User: The target is small ribosomal subunit protein uS15 from Prochlorococcus marinus subsp. pastoris: MTLDTAEKQKLIESHQVHATDTGSVEVQVAMLSERISKLSDHLQGNIHDYASRQGLLKMIGKRKRLLSYIKGKNPQNYQDLIKKIGIRG

The starting nanobody is: QVQLVESGGGLVQPGGSLRLSCVDSRSISDDYMLNWYRQAPGKERELVAALFSDIVTLYADSVKGRFTISRDNAKNTVYLQMRDLKPEDTAVYYCNLFTIDSGGDEPWGQGTQVTVSS

The two are predicted to dock like this:
């Protein structure tokens, strides 16, 4: 599952705070969140796509670890980010 | 190795309800996918419902709106709540857990029989 170029640019612009390590990680979280949403929608109609099921699990795990990193580094950015992407805060 | 144990099956009339349980003895702190499958006599085992790390749920079209997968974090137990049961739901139901670290080869348990008959 991939995002097209326009979707990527929109997510980068809306989630860029600074050209820092945490800013880059926040963009990665936003991109993962869109990929997770799209893959989840695909799987609702294609539940036997076992390769995509594993991919979904990997993306959910990666996002969780990146969010944990952001939370440890800058708790305010974490709180702002989870509100933006709709994760329970 | 963790072995999931299914329970809660039984004989029920059409339109009835059952709640299946799947007990996981491990403390799940890793990423996981929990699945409920069923196998009717003479049929291949089919996926019924899946739960991805408490975030995403999936259901086969044949059970949407009637079955609900959920997890009780305090008990490390996954449930399949079945409502409006139909004779075609008659099968042995199996749960299965996948983690990325396990490599995907999880053994099947004995399952729990659900029989829907008038």
């Amino acid at each position: 599952m991939t995002l097209d170029t326009a979707e990527k640019q929109k997510l980068i612009e809306s989630h860029q705070v600074h050209a820092t390590d945490t800013g880059s990680v926040e963009v990665q979280v936003a991109m993962l969140s869109e990929r997770i949403s799209k893959l989840s929608d695909h799987l609702q109609g294609n539940i036997h796509d076992y390769a995509s099921r594993q991919g979904l699990l990997k993306m959910i795990g990666k996002r969780k670890r990146l969010l944990s990193y952001i939370k440890g580094k800058n708790p305010q950015n974490y709180q702002d980010l989870i509100k933006k992407i709709g994760i329970r805060g | 190795q963790v072995q999931l144990v299914e329970s809660g099956g039984g004989l029920v009339q059409p339109g009835g309800s059952l709640r299946l349980s799947c007990v996981d003895s491990r403390s799940i702190s890793d990423d996981y996918m929990l699945n409920w499958y069923r196998q009717a006599p003479g049929k291949e085992r089919e996926l019924v419902a899946a739960l991805f790390s408490d975030i995403v749920t999936l259901y086969a079209d044949s059970v949407k709106g009637r079955f609900t997968i959920s997890r009780d974090n305090a008990k490390n137990t996954v449930y399949l709540q079945m409502r409006d049961l139909k004779p075609e739901d008659t099968a042995v139901y199996y749960c299965n857990l996948f983690t990325i670290d396990s490599g995907g080869d999880e053994p099947w348990g004995q399952g729990t029989q659900v029989t829907v008959s008038s």

What does the site look like?

Reply: Every structure and outcome here is a computed prediction, with no measurement behind it. Numbering is sequential along each chain.

The site is mostly helical. In CDR1, D31 forms a salt bridge with target K64, while M33 and N35 meet target R53. In CDR2, F52 lies against target R53, L56, L57 and I60, and V56, T57 and L58 cover the region around target S40, L43 and Q44. From CDR3, F98 and I100 both touch target L57.

User: What happens with D31->H, I55->P, V56->Y and F98->W?

Reply: This mutant is predicted to bind worse, so the start remains the reference, the best design so far. It cannot be placed reliably. Losing the acid that pairs with target K64, or putting proline into CDR2, could contribute, but neither is isolated.

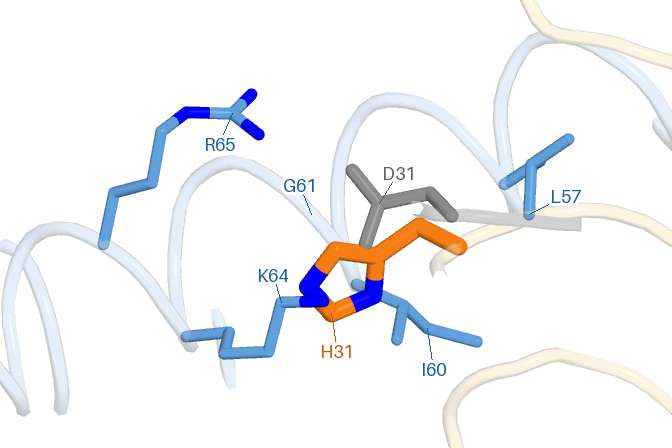
D31->H, overlaid on the reference pose, with the old side chain gray, the new one orange, and target residues including G61 and K64 blue. Each close-up shows one of several predicted models, with close polar atoms joined by dashes; the description keeps to bonds found in a majority of the models.

User: And F52->P, S53->R, I55->Q and F98->L?

Reply: It ranks lower than the reference, with an uncertain pose. Proline removes a ring from the hydrophobic patch at target L56, L57 and I60, and arginine adds positive charge near a basic surface. Either might hurt.

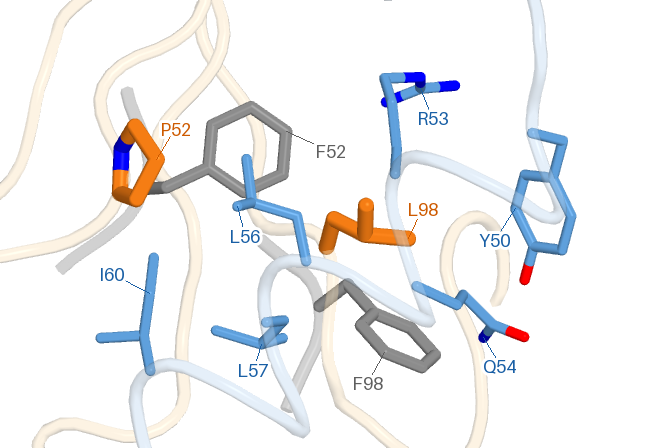
F52->P and F98->L near target R53, L56 and L57.

User: How about D31->E, T57->N, L58->M and I100->W?

Reply: Predicted binding is far weaker. All four original residues touch the target, including L58 at target L43 and I100 at target L57. Several close fits may be disturbed at once, though no dependable pose shows which.

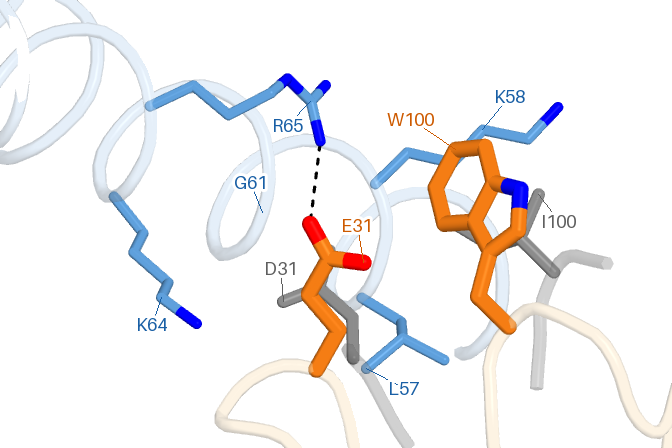
D31->E and I100->W with target L57, K58 and K64.

User: What does F98->D do alone?

Reply: It is predicted to be neutral and is not kept. The ring's packing against target Q54 and L57 gives way to a salt bridge with target R53, which loses its contact with binder L47. The gain and losses may roughly cancel.

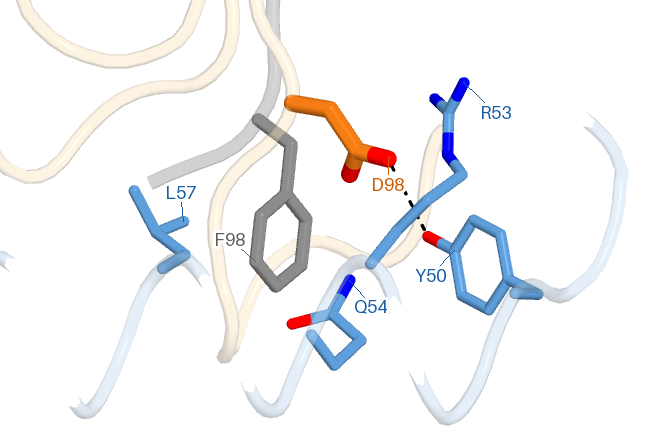
F98->D beside target R53, Q54 and L57.

User: What about D30->N, D31->E, Y32->H and A50->M?

Reply: The mutant ranks far lower, and its placement is unresolved. Glutamate keeps the charge facing target K64 but changes its reach. Binder A50 has no consistent target contact, so methionine there might crowd the nanobody itself.

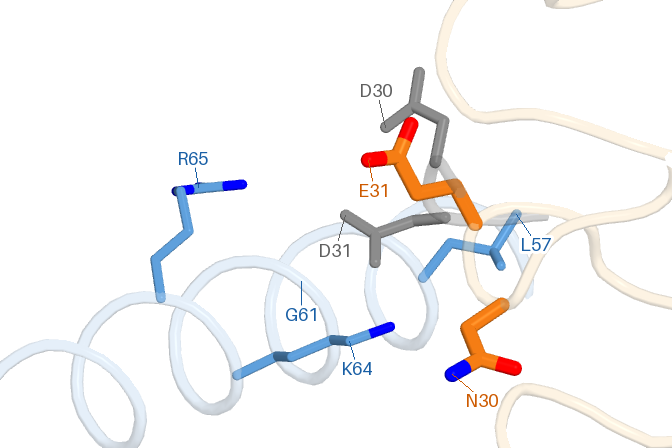
D31->E and D30->N near target G61, K64 and R65.

User: And L58->D by itself?

Reply: This substitution is predicted to be strongly deleterious. Leucine rests against target L43 and Q44, whereas the mutant has no reliable pose. A short, charged side chain probably loses that packing and is costly to bury.

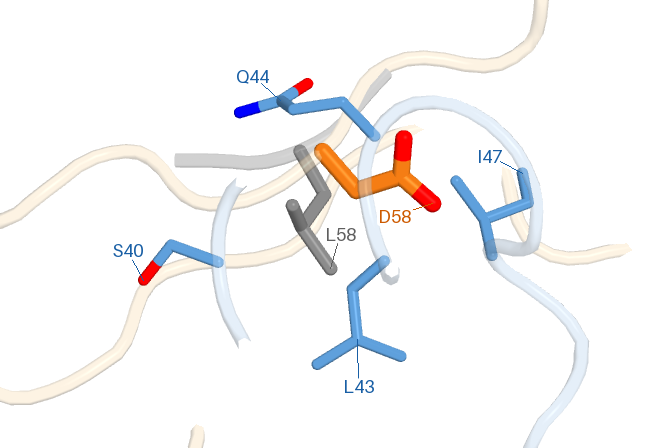
L58->D, overlaid on the reference pose, with target L43, Q44 and I47.

User: How do Y32->V, I55->M, V56->M and Y59->H fare?

Reply: Together they are predicted to be harmful. Of the original residues, only V56 sits firmly against the target, at S40 and L56. Methionine may be too long there, but the new contacts are too uncertain to tell.

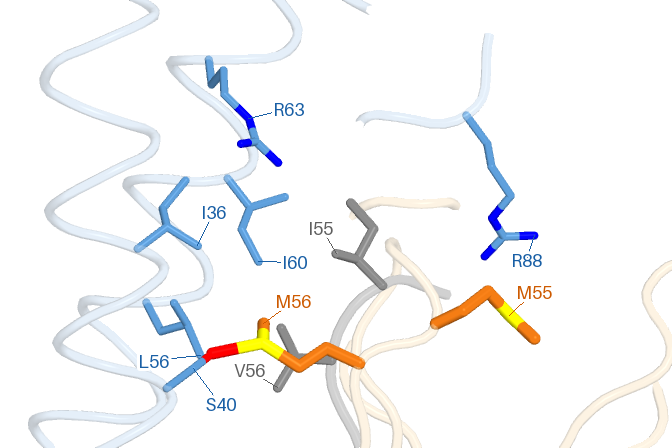
V56->M and I55->M near target S40, L56 and I60.

User: What about I100->N?

Reply: It is predicted to be harmless, and the reference stays. Asparagine keeps the contact with target L57 but gives up target K58, and binder L47 loses target R53. A hydrophobic side chain seems optional here.

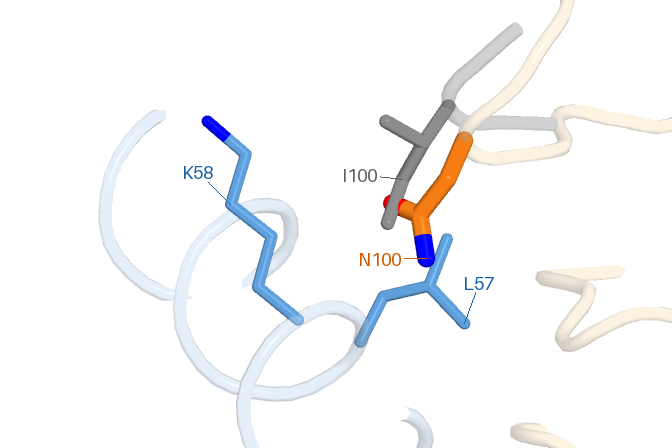
I100->N beside target L57 and K58.

User: And F98->V?

Reply: This mutant is predicted to bind better and becomes the reference. Phenylalanine presses against target Q54 and L57, while valine only grazes target Y50 and L57. Lighter contact does not explain the gain, although a smaller side chain might let neighbouring residues settle better.

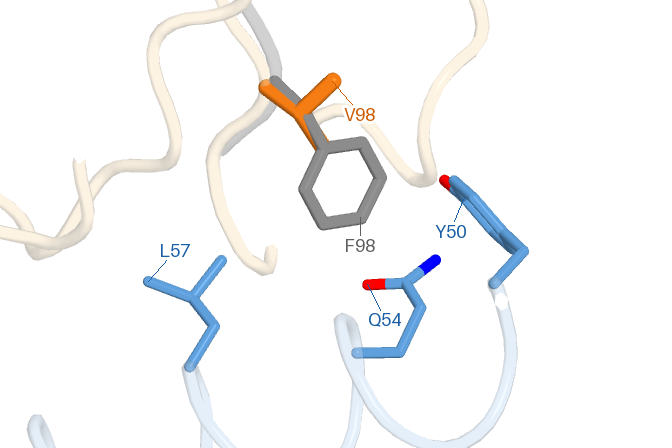
F98->V with target Y50, Q54 and L57.

User: From there, what do D30->S, D31->S, V56->T and V98->A do?

Reply: Predicted binding is weaker. In the new reference, D31 forms salt bridges with target K64 and R65, and serine loses both. T56 gains a hydrogen bond to target S40, and A98 just brushes target L57. The lost charge pairing is a plausible cause, though not an isolated one.

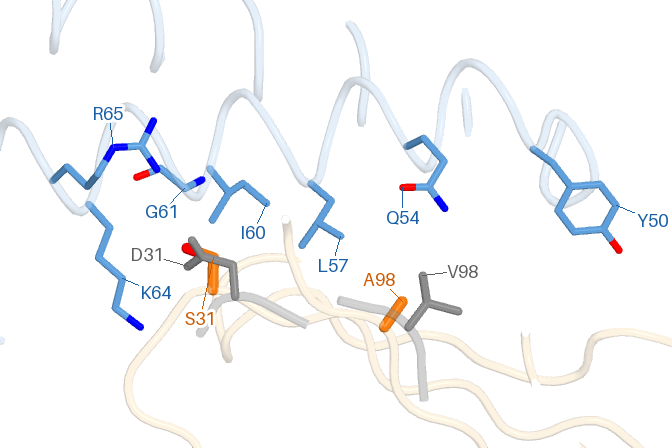
D31->S and V98->A with target L57, K64 and R65.

User: What about D54->F, I55->V, V56->T and G103->S?

Reply: This combination ranks lower. V55 sits closer against target I60, but position 56 loosens its hold on target S40 and L56, and binder D31 loses its bridge to target R65. Those losses may outweigh the gain, since F54 and S103 add no stable contact.

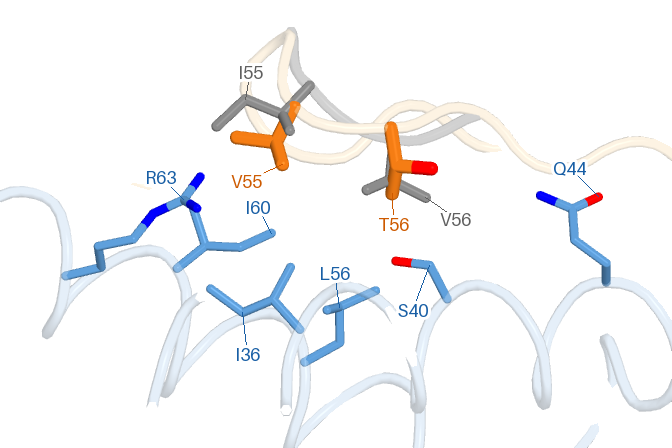
V56->T and I55->V near target S40, L56 and I60.

User: And D30->A, D54->L, T57->V and Y59->L?

Reply: The mutant is predicted to bind far worse and has no trustworthy pose. T57 hydrogen-bonds to target Q44 through its backbone, which valine could also do in principle. Removing two acids may weaken attraction to this basic site, but the contacts leave the cause open.

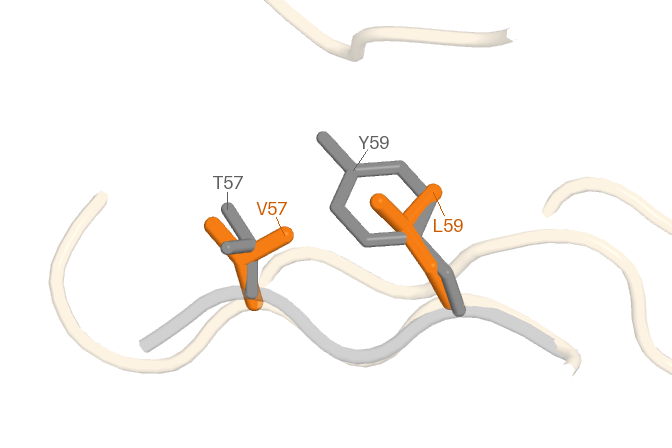
T57->V and Y59->L, overlaid on the reference pose, with no target residue near enough to draw.

User: What does M33->E do?

Reply: It ranks about level with the reference and is not carried forward. Packing against target R53 becomes a salt bridge, but that arginine loses its hydrogen bond with binder N35 and its contact with binder L47. The new interaction appears merely to replace the old ones.

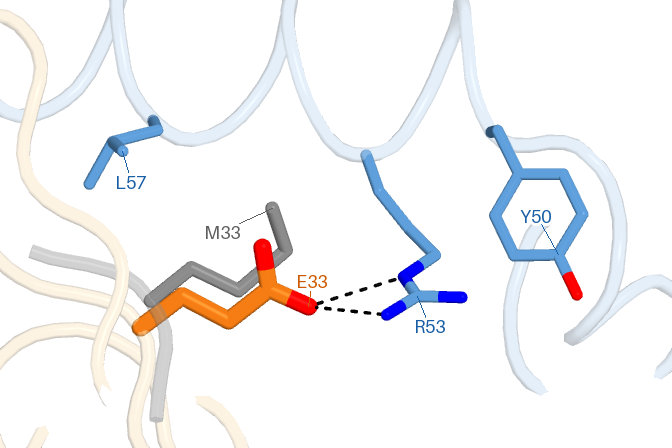
M33->E beside target Y50, R53 and L57.

User: How about S53->N?

Reply: This is predicted to be neutral, so serine stays. Asparagine firms up a light contact with target I60, and binder D31 gains one with target L57, but neither seems to matter much.

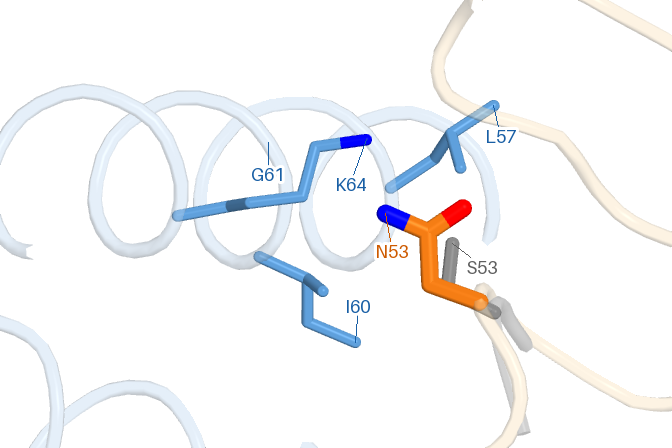
S53->N near target L57 and I60.

User: And D54->Y, I100->T, G103->R and G104->H?

Reply: The set is predicted to be deleterious. T100 still meets target L57 and K58, Y54 skims target R88, and R103 and H104 make no lasting contact. Binder D30 gains a bridge to target K64, while D31 loses target G61 and binder L47 loses target R53. Replacing two glycines may strain CDR3, and the more positive charge may suit the site poorly.

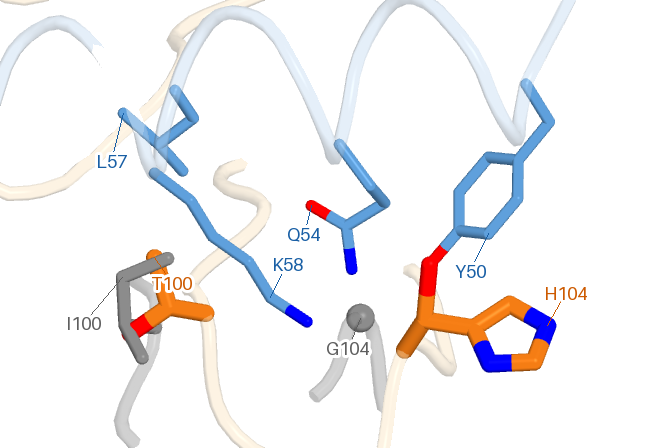
I100->T and G104->H with target Y50, L57 and K58.

User: What happens with F52->L?

Reply: Predicted binding is about unchanged, and the reference stands. Leucine keeps target L56 and L57 while losing target R53, and binder D31 shifts its packing from target G61 to L57. The patch apparently does not need an aromatic ring.

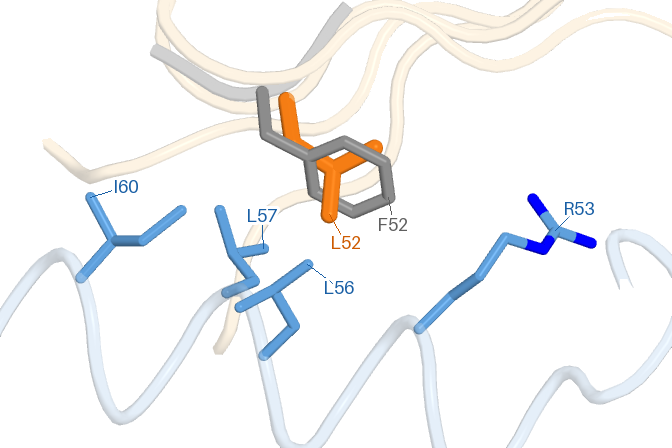
F52->L beside target R53, L56 and L57.

User: And L58->F?

Reply: It ranks far lower. In the reference, leucine fits against target L43, Q44 and R53, while the mutant cannot be positioned with confidence. Since aspartate also does badly here, the position probably depends on leucine's size and shape as well as its hydrophobicity.

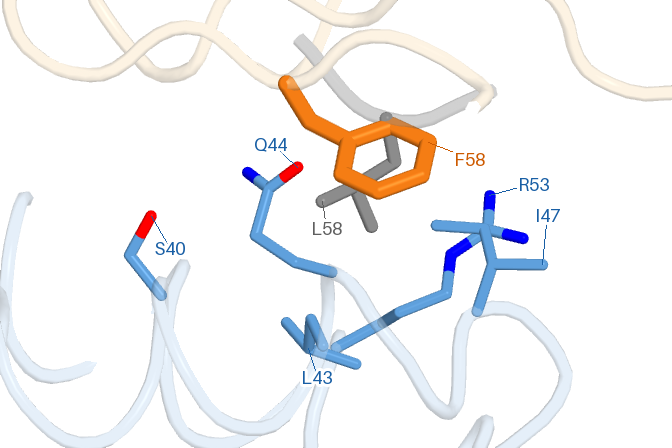
L58->F with target L43, Q44 and R53.

User: What about S29->I, Y32->L, F52->I and I55->E?

Reply: This mutant is predicted to bind better and becomes the reference. Where I55 only grazes target I60 and R63, glutamate lies along I60 and forms a salt bridge with R63. I52 retains target R53, L56 and L57, L32 lightly touches target L57, and I29 has no stable contact. Binder M33 gains target Y50 and binder S53 gains target I60, while D31 loses target G61. The new bridge is an appealing explanation, but no substitution here is tested alone.

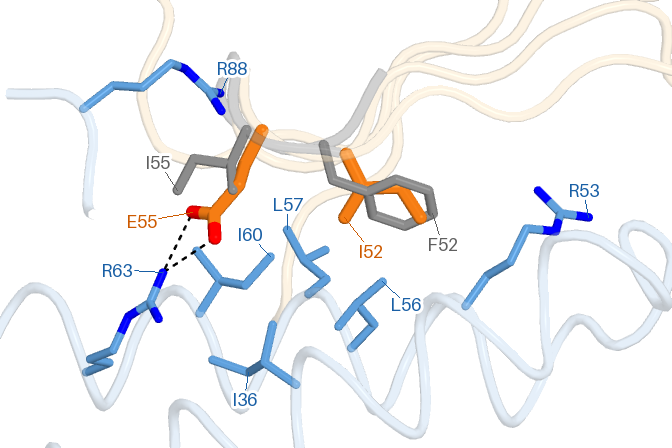
F52->I and I55->E with target L56, L57, I60 and R63.

User: Which design is best overall?

Reply: It carries S29->I, Y32->L, F52->I, I55->E and F98->V: QVQLVESGGGLVQPGGSLRLSCVDSRSIIDDLMLNWYRQAPGKERELVAALISDEVTLYADSVKGRFTISRDNAKNTVYLQMRDLKPEDTAVYYCNLVTIDSGGDEPWGQGTQVTVSS

It ranks far higher than the start, with moderate confidence in its predicted interface.

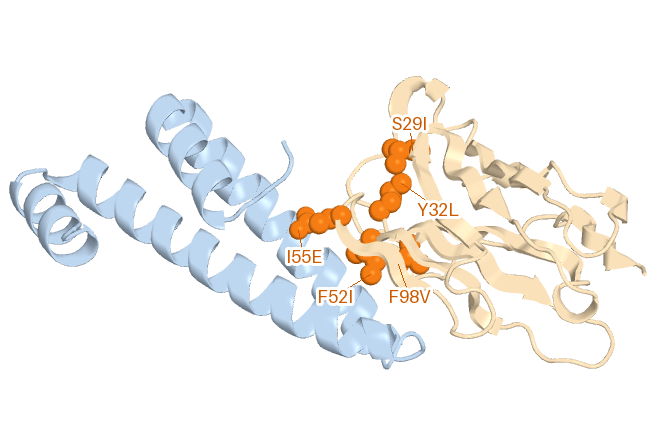
The final complex, with the target pale blue, the binder pale orange, and side chains that differ from the start as orange spheres.

User: What does this target want from a binder?

Reply: The predictions favor a closely fitted hydrophobic CDR2 with acids nearby. Leucine at binder position 58, against target L43, Q44, I47 and R53, is the clearest preference. Position 52 covers target L56 and L57 with either an aromatic or an aliphatic side chain. V56 meets target S40 and L56, and the backbone of T57 bonds to target Q44.

Around that core, the favored design pairs D31 with target K64 and E55 with target R63, though the evidence for both comes from combined substitutions. M33 and N35 hold target R53. In CDR3, valine is preferred to phenylalanine or aspartate at 98, and position 100 tolerates asparagine.

The predictions argue against aspartate or phenylalanine at 58 and, less directly, against removing acids or placing proline in CDR2. Adding a salt bridge to target R53 brings no predicted gain from either position 33 or 98, perhaps because it displaces existing contacts.